# Shaping a nanobody against RnfC

A lysine reaches out from a β-strand of the target, and the starting nanobody surrounds it with aspartate and threonine side chains. The target is the electron transport complex subunit RnfC from Clostridia, possibly just one domain of it, and the binder is a 120-residue nanobody. All complexes here are models, and the binding outcomes are predictions drawn from them rather than measurements.

Target: MTEMTGVVRKVRLMLSQHIGAPAVPVVREGDLVEKGQMIAEPAQGLSVAIHASVSGRVVEVTEKYVIIYNSSE

Starting nanobody: QVQLQESGGGLVQAGGSLRLSCAASGSIFSIGDMDWDRQAPGKQRELVATISSSGNTNYADSVKGRFTISRDNAKNTVYLQMNSLKPEDTAVYYCNAHIELTNGEPREYWGQGTQVTVSS

The two are predicted to dock like this:
């Protein structure tokens, strides 16, 4: 039997990961998101969208980042 | 310059309790999320508990109901209350925080760790 460890998963998705303007959040604290779901859309000018890297609950939205707590499946 | 300093570790019998503290000091503009990780000998480091800047918490399944993370923003300190300790909780516990300095980009900082040993 493979040893299982309880792992709390958290990701912090920076809104400014590239050269250009920070992405604009389209989610709010409390929202449930799925892996791959857009959580911030490109700002005007040079910018890129940000997508959730995990499924989970959005627990913090700031002007600099979004935090998602991953749900165990 | 930022330093994270853990304290409160030690030797305790199974079923006992310990309270870990981690204080951040330095030229801090703001502190975001703060975490407790642990690493047992021969194991990978694991995230045990996390608390966001607004107080939202999450826990590893193995510690839910037994451990409680909390923070005191006035003291730039995070705590881990560990109850009903088991020998499996034996590890070095590290605190981690995402900190914005007054003159720098925000980034993660780690403490040096504190040993927790739970005897059967």
């Amino acid at each position: 039997m493979t040893e299982m460890t309880g792992v709390v998963r958290k990701v912090r998705l920076m809104l400014s990961q590239h050269i250009g303007a920070p992405a604009v959040p389209v989610v709010r604290e409390g929202d449930l998101v799925e892996k791959g779901q857009m959580i911030a859309e490109p700002a005007q000018g040079l910018s890129v969208a940000i997508h959730a890297s995990v499924s989970g609950r959005v627990v913090e939205v700031t002007e600099k980042y979004v935090i998602i707590y991953n749900s165990s499946e | 310059q930022v330093q994270l300093q853990e304290s409160g570790g030690g030797l305790v019998q199974a079923g006992g309790s310990l309270r870990l503290s981690c204080a951040a000091s330095g030229s801090i503009f703001s502190i975001g999320d703060m975490d407790w990780d642990r690493q047992a000998p021969g194991k990978q480091r694991e995230l045990v508990a996390t608390i966001s800047s607004s107080g939202n918490t999450n826990y590893a399944d193995s510690v839910k109901g037994r451990f409680t993370i909390s923070r005191d923003n006035a003291k730039n300190t995070v705590y881990l209350q560990m109850n009903s300790l088991k020998p499996e909780d034996t590890a070095v516990y590290y605190c981690n925080a995402h900190i914005e300095l007054t003159n720098g980009e925000p980034r993660e900082y780690w403490g040096q760790g504190t040993q927790v040993t739970v005897s059967s």

Numbering is sequential along each chain, not by an antibody scheme. Mutated residues always belong to the binder, and the partners they touch belong to the target.

The lysine is the target's Lys10. It forms salt bridges with Asp33 and Asp35 of the binder's CDR1, and Asp33 also pairs with target Arg12. CDR2 lies along the target's Val59, Glu60 and Tyr69, while CDR3 meets Arg12, Lys64 and Tyr65. Each trial is built on, and compared with, the best design so far.

## First contacts in CDR2 and CDR1

Trial 1 makes S52R/S53Y/N58V in CDR2. Ser52 has a backbone hydrogen bond with Tyr69, Ser53 hydrogen-bonds to Glu60, and Asn58 rests against Val8 and Tyr69. Predicted affinity decreases, and the mutations are dropped. The model cannot place this variant reliably, so its contacts are unknown. Long side chains replacing the serines may crowd a close-fitting surface.

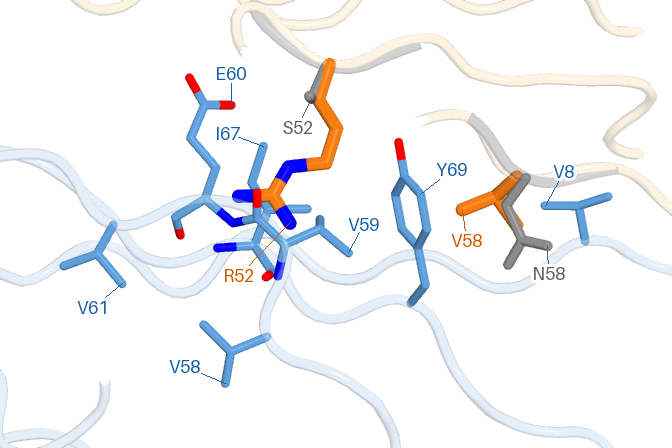
S52R and N58V laid onto the earlier design's pose near target Val8, Glu60 and Tyr69, with old side chains gray, new ones orange and target residues blue. The close-ups each come from a single predicted structure, whose polar contacts are dashed; some don't hold up in repeat predictions, and the text doesn't count them.

Trial 2 tries G32Y alone, at a CDR1 glycine that only grazes Tyr65. The mutation is computed to be unfavorable and is not kept. No dependable pose emerges. A ring needs far more room than glycine, and this particular design may not accommodate it.

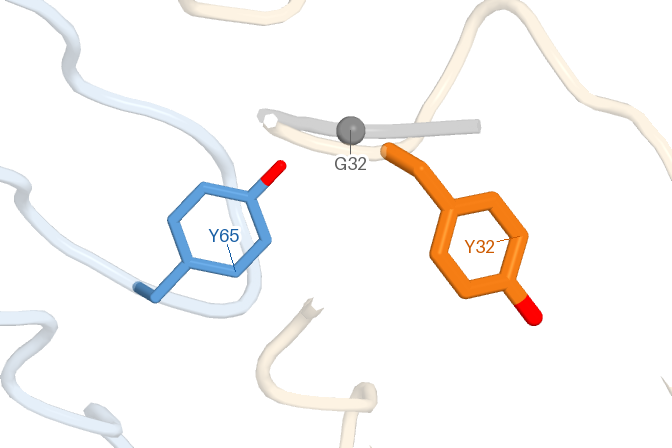
G32Y laid onto the earlier design's pose, beside target Tyr65.

Trial 3 combines S54F/Y59L/E100Q. In CDR2, Ser54 skims Glu29, Val59 and Glu60, and Tyr59 brushes Val8, while Glu100 in CDR3 forms a salt bridge with Lys64. The modelled interaction gets weaker, so the starting design stays. The binding geometry is uncertain, but either the lost charge pair or a greasy ring beside acidic residues could contribute.

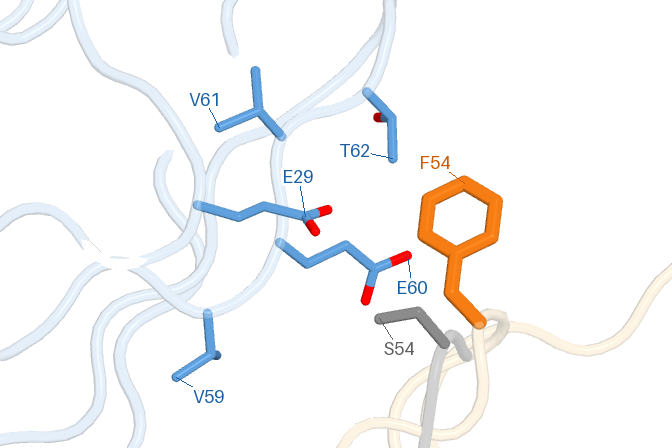
S54F near target Glu29, Val59 and Glu60.

## Around the target's Arg12

Trial 4 makes H98F in CDR3, where the histidine lies against Arg12 and Tyr65. Predicted affinity increases, and this becomes the best design so far. Phe98 keeps those partners and also reaches Met14. A nonpolar ring probably suits this patch, since it can pack against methionine, tyrosine and the flat face of arginine without burying histidine's polar nitrogens. Elsewhere, binder Asn56 settles against Tyr69 and binder Pro106 against Lys64, although binder Asp61 comes near the like-charged Glu73.

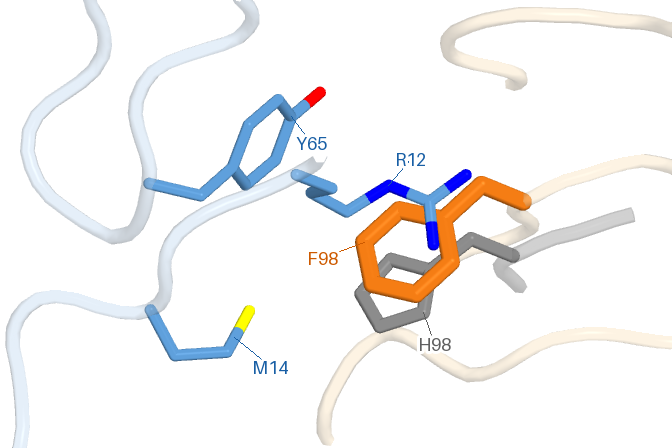
H98F among target Arg12, Met14 and Tyr65.

Trial 5 introduces D33E/Y59D/E108Y. Asp33 pairs with Lys10 and Arg12 and touches Ile67, Tyr59 lightly meets Arg9, and Glu108 in CDR3 now has a salt bridge with Arg12. The set is predicted to destabilize the complex greatly and is discarded. It yields no trustworthy pose. Lengthening one acid and removing another may upset the charge pairing around Arg12.

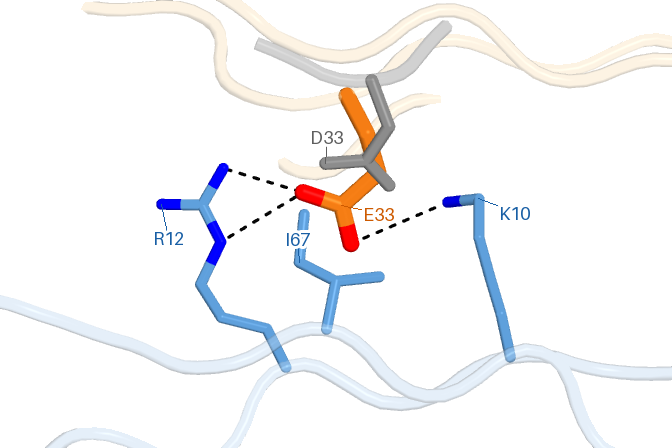
D33E beside target Lys10, Arg12 and Ile67.

Trial 6 makes D33L/D35S/P106N, replacing the aspartates that pair with Lys10 and the CDR3 proline that leans on Lys64. Predicted affinity is about the same, and the variant is not adopted. The nanobody takes a different pose. Leu33 packs against Val59, Glu60 and Ile67 and has a backbone hydrogen bond with Glu60. Ser35 hydrogen-bonds to Lys10, and Asn106 packs against and hydrogen-bonds to Arg12. These contacts apparently compensate for the lost salt bridges, so similar outcomes can hide different interfaces.

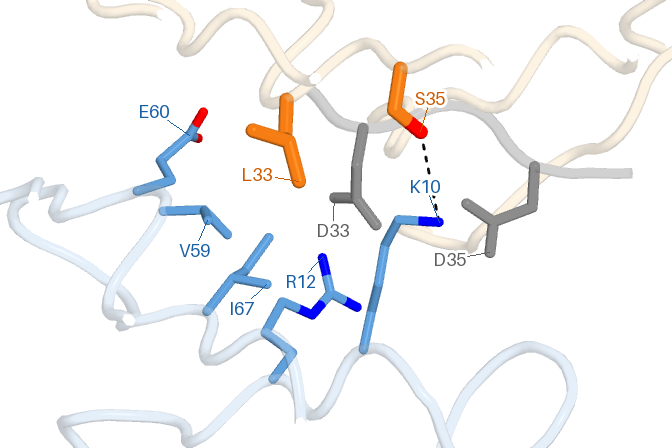
D33L and D35S with target Lys10, Arg12, Val59, Glu60 and Ile67.

Trial 7 tests D33E/S54Q/T57P. Asp33 bridges Lys10 and Arg12, Ser54 in this design hydrogen-bonds to Glu29, and Thr57 in CDR2 has only a glancing contact with Tyr69. Predicted affinity is lower, and the mutations are left behind. The pose is unresolved. D33E has now appeared in two unfavorable sets, hinting that the acid's length matters, though proline could also strain the CDR2 backbone.

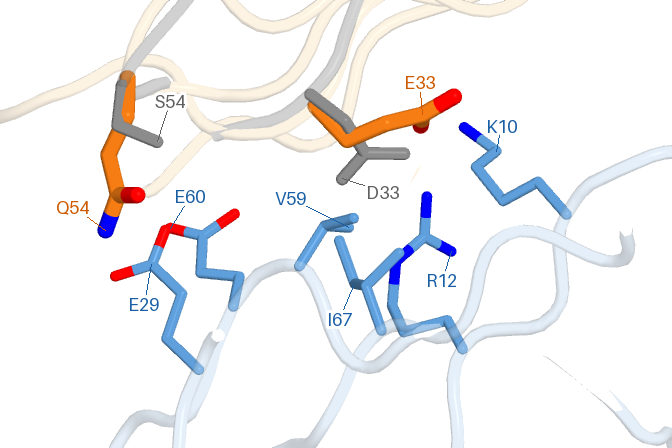
D33E and S54Q laid onto the earlier design's pose, near target Lys10, Arg12, Glu29 and Glu60.

## Between the target's Lys10 and Glu60

Trial 8 rewrites CDR2 with T50F/S52V/S54G. Thr50 hydrogen-bonds to Lys10 and packs against it and Tyr69. Ser52 has its backbone hydrogen bond with Tyr69, and Ser54 bonds to Glu29. The modelled interaction gets much stronger, and all three mutations are carried forward.

The pose shifts. Phe50 lies against Lys10, Val59 and Tyr69, Val52 packs on Glu60, and Gly54 makes a backbone hydrogen bond with Glu60. Binder Asn56 gives up its grip on Val59 and Tyr69, while binder Leu47 and Tyr59 engage Tyr69 instead. Lysine and glutamate have nonpolar stems, so covering these while leaving the charged tips free may explain the gain. No single mutation can take the credit.

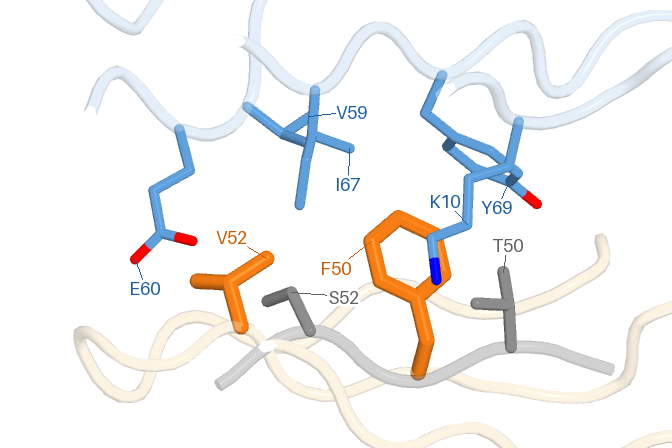
T50F and S52V against target Lys10, Val59, Glu60 and Tyr69.

## Along the CDR3 and CDR2 edges

Trial 9 makes G32Y/N103R/E108D. Gly32 grazes Tyr65, Asn103 in CDR3 has no steady partner, and Glu108 pairs with Arg12. The combination is computed to be strongly unfavorable and is rejected. The model settles on no convincing arrangement. The added arginine could be repelled by the target's Arg12 and Lys64, but this trial cannot separate it from the other mutations.

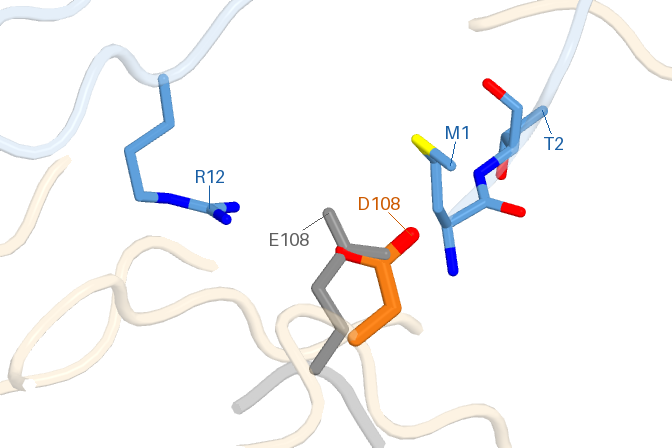
E108D laid onto the earlier design's pose, near target Met1, Thr2 and Arg12.

Trial 10 brings V52L/N56E/E100A. Val52 packs on Glu60, Asn56 just brushes Glu29 and Val59, and Glu100 pairs with Lys64. Predicted affinity decreases sharply, so the trial 8 design stays. Without a reliable pose, the cause is open: leucine may be too large, the new glutamate may repel Glu29, and alanine cannot form a salt bridge.

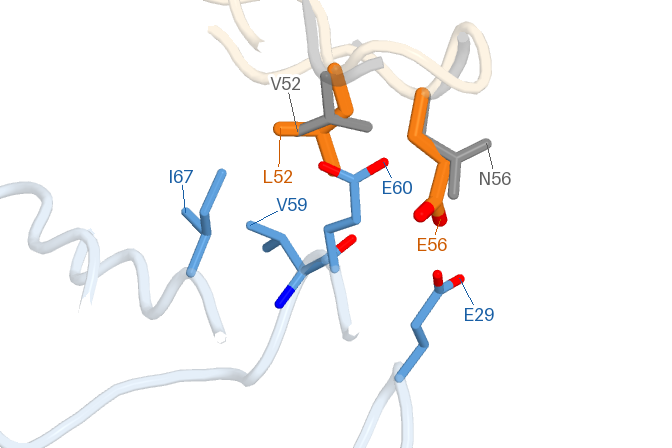
V52L and N56E laid onto the earlier design's pose, near target Glu29, Val59 and Glu60.

Trial 11 makes G32Y/T102R/E108D. Gly32 again sits by Tyr65 and Glu108 pairs with Arg12, while Thr102 in CDR3 has no lasting target contact. Predicted affinity is far lower, and nothing is kept. The pose is again uncertain. Trials 9 and 11 share both G32Y/E108D and a new CDR3 arginine, so either feature could be responsible.

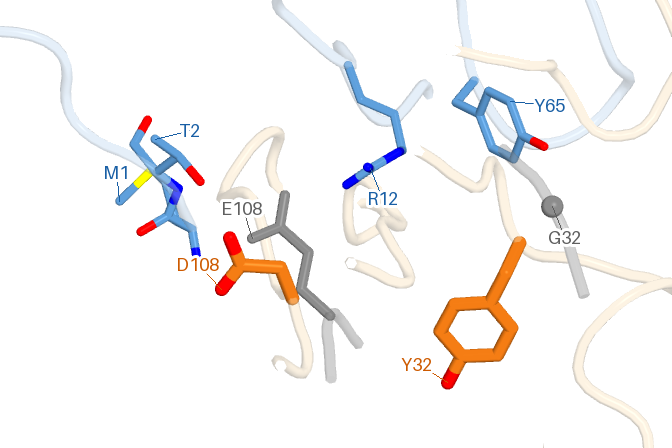
E108D and G32Y laid onto the earlier design's pose, near target Arg12 and Tyr65.

Trial 12 is Y59G alone, at a CDR2 tyrosine that has a backbone hydrogen bond with target Tyr69. The modelled interaction is essentially unchanged, and the tyrosine stays. Gly59 makes the same bond, suggesting that the binder's main chain does the work here and the ring adds little.

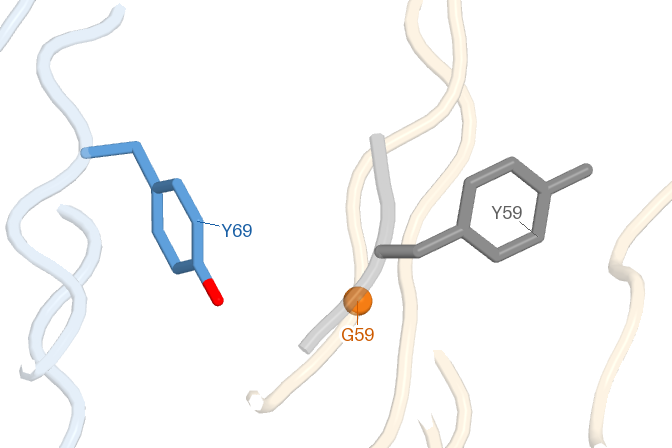
Y59G next to target Tyr69.

Trial 13 tries S53E/N56K/N58W. Ser53 hydrogen-bonds to Glu60, including through the backbone, Asn56 skims Glu29 and Val59, and Asn58 rests on Tyr69. The mutations are predicted to destabilize the complex severely and are dropped.

Some new contacts look attractive: Lys56 pairs with Glu29, Trp58 covers Arg57, Val59 and Tyr69, and Glu53 keeps the backbone bond while reaching Tyr65. But Glu53 also puts a negative charge beside Glu60. Binder Asp33 and Leu47 stop packing on Lys10, and binder Tyr59 loses its bond to Tyr69. The repulsion and these losses plausibly outweigh the gains.

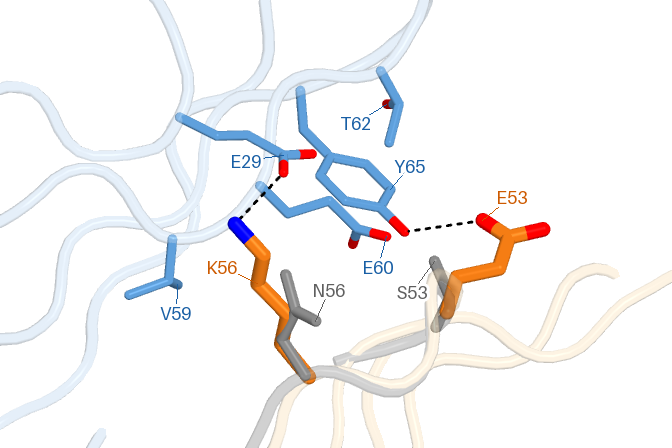
S53E and N56K near target Glu29, Glu60 and Tyr65.

## Around the target's Lys64, Tyr65 and Tyr69

Trial 14 makes F29R/G32Y/E108D. Phe29 in CDR1 has no steady partner, Gly32 grazes Tyr65, and Glu108 pairs with Arg12. The set is computed to be favorable and becomes the best design so far. Tyr32 packs against Lys64 and Tyr65, Asp108 keeps the salt bridge, and Arg29 makes no consistent contact. Binder Ser53 gains a hydrogen bond to Tyr65, while Asp33 loses its packing on Lys10 and Glu100 its salt bridge with Lys64.

Trials 9 and 11 put the same G32Y/E108D pair on the same parent, so either their CDR3 arginines were harmful or F29R helps indirectly. The contacts do not decide between these. Tyr32's packing looks useful, but G32Y alone was computed to be unfavorable in trial 2, so its value seems to depend on context.

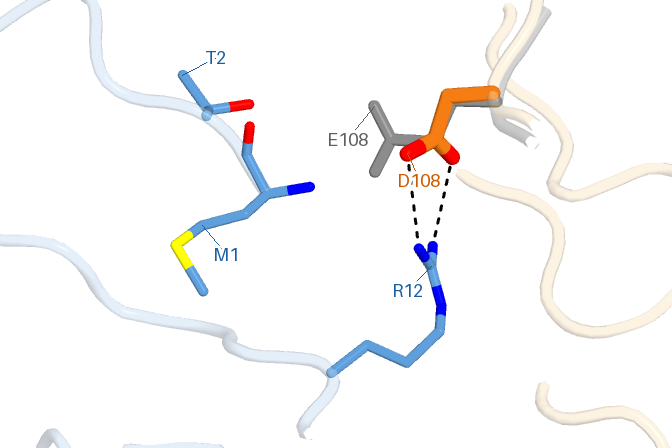
E108D near target Met1, Thr2 and Arg12.

Trial 15 makes L101D at a CDR3 position with no steady target contact. Predicted affinity hardly moves, and leucine is retained. The aspartate finds no partner either, as expected of a side chain outside the interface.

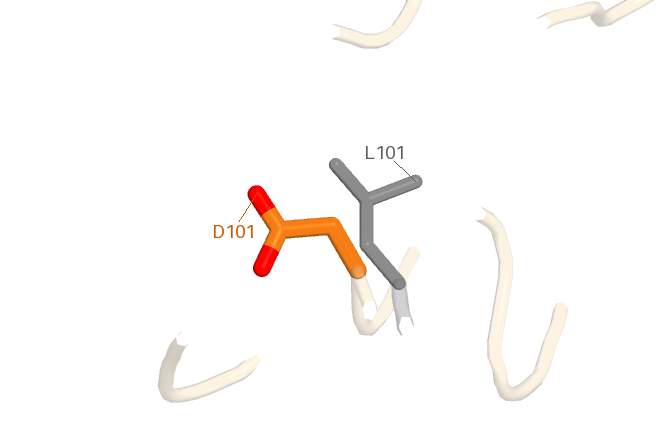
L101D, with no target residue close enough to be drawn.

Trial 16 combines S53N/Y59R/F98W. Ser53 hydrogen-bonds to Glu60 and Tyr65, Tyr59 has its backbone bond with Tyr69, and Phe98 packs against Arg12, Met14 and Tyr65. The modelled interaction gets weaker, and the set is not kept. Arg59 and Trp98 preserve their predecessors' contacts, but Asn53 retains only the backbone bond to Glu60. Binder Tyr32 slips off Lys64, though Asp33 regains its packing on Lys10. Losing serine's hydroxyl is a plausible cause, as is the bulk of tryptophan.

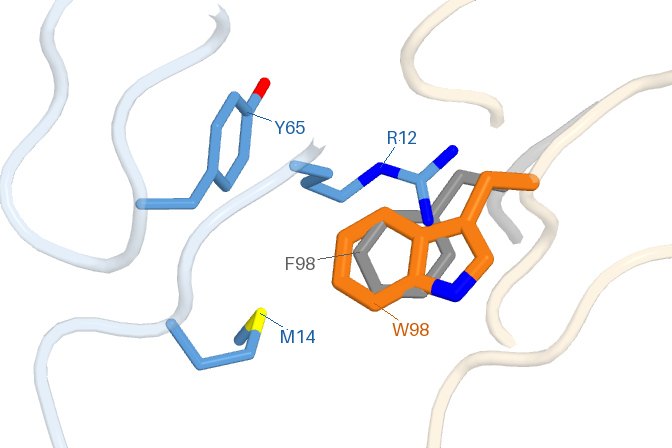
F98W among target Arg12, Met14 and Tyr65.

Trial 17 applies Y59G to the trial 14 design, where binder Tyr59 still has its backbone bond with Tyr69. Predicted affinity holds about level, and the mutation is not taken up. The bond survives again. Hydrogen bonds from binder Gln44 to Thr5 and from binder Asn56 to Glu29 disappear, suggesting that they contribute little.

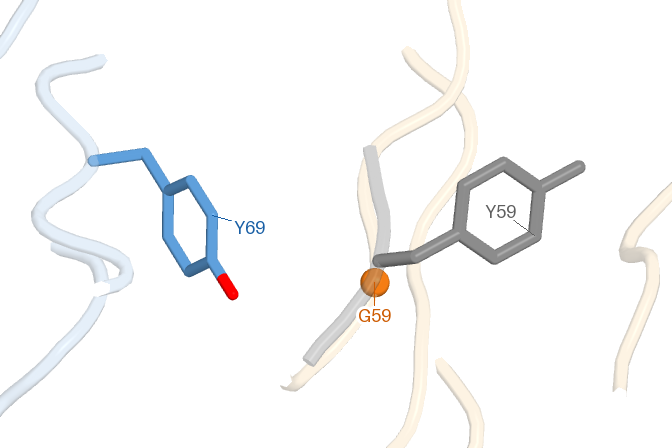
Y59G beside target Tyr69.

Trial 18 makes V52K/F98Y/D108M. Val52 rests on Glu60, Phe98 on Arg12, Met14 and Tyr65, and Asp108 pairs with Arg12. Predicted affinity is much lower, and the variant is discarded. No credible pose is found. Methionine removes a charge pair, lysine may be too long for valine's space, and tyrosine adds a hydroxyl that may lack a partner.

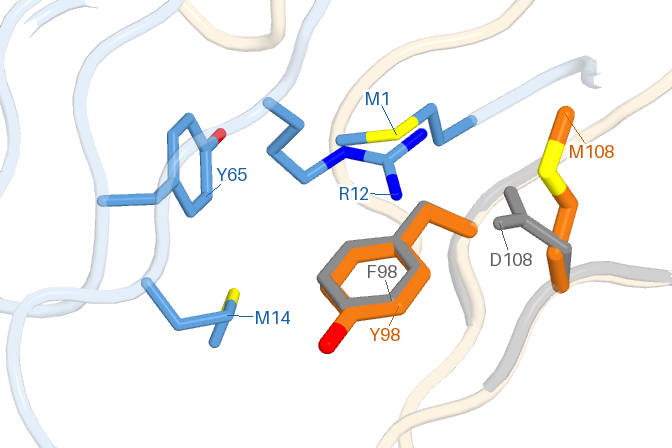
F98Y and D108M laid onto the earlier design's pose, near target Arg12, Met14 and Tyr65.

## The assembled interface

The best design overall comes from trial 14 and carries F29R/G32Y/T50F/S52V/S54G/H98F/E108D. Its predicted affinity is far higher than that of the starting nanobody, although its modelled interface is only moderately certain.

Final nanobody: QVQLQESGGGLVQAGGSLRLSCAASGSIRSIYDMDWDRQAPGKQRELVAFIVSGGNTNYADSVKGRFTISRDNAKNTVYLQMNSLKPEDTAVYYCNAFIELTNGEPRDYWGQGTQVTVSS

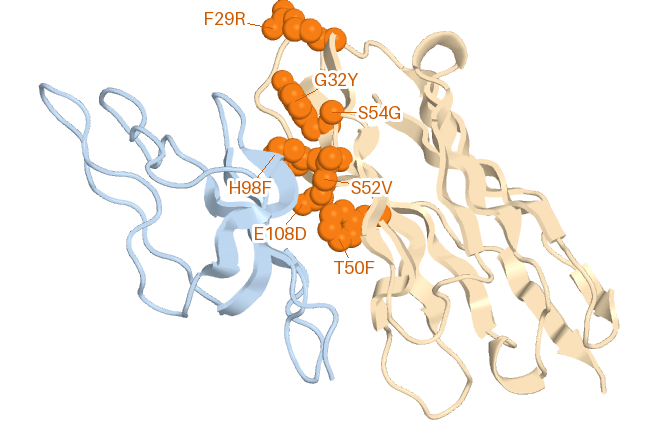
The whole final complex, with the target pale blue, the binder pale orange and the side chains that differ from the start shown as orange spheres.

## What this target wants

The predictions favor aromatic packing next to well-placed acids. Binder Phe98 covers the target's Arg12, Met14 and Tyr65, and it is the only gain traced to a single mutation. Phe50 lies against Lys10, Val59, Ile67 and Tyr69, helped by framework Leu47. In this setting, Tyr32 adds packing on Lys64 and Tyr65. Aspartates at binder positions 33 and 35 meet Lys10, and those at 33 and 108 meet Arg12, although a different pose manages comparably without the CDR1 pair.

Beside the target's Glu60, the predictions favor small binder residues: valine at 52 for packing, serine at 53 for its hydroxyl, and glycine at 54 for a close backbone approach. Binder position 59 contributes through its main chain and tolerates glycine, and position 101 tolerates aspartate.

The predictions lean against longer side chains at binder positions 52 to 54, acids facing the target's Glu60 or Glu29, glutamate at 33, loss of the acid at 108, arginine at 102 or 103, and rings larger than phenylalanine at 98. These cautions all come from combined mutations, many without a reliable pose, so each remains an inference.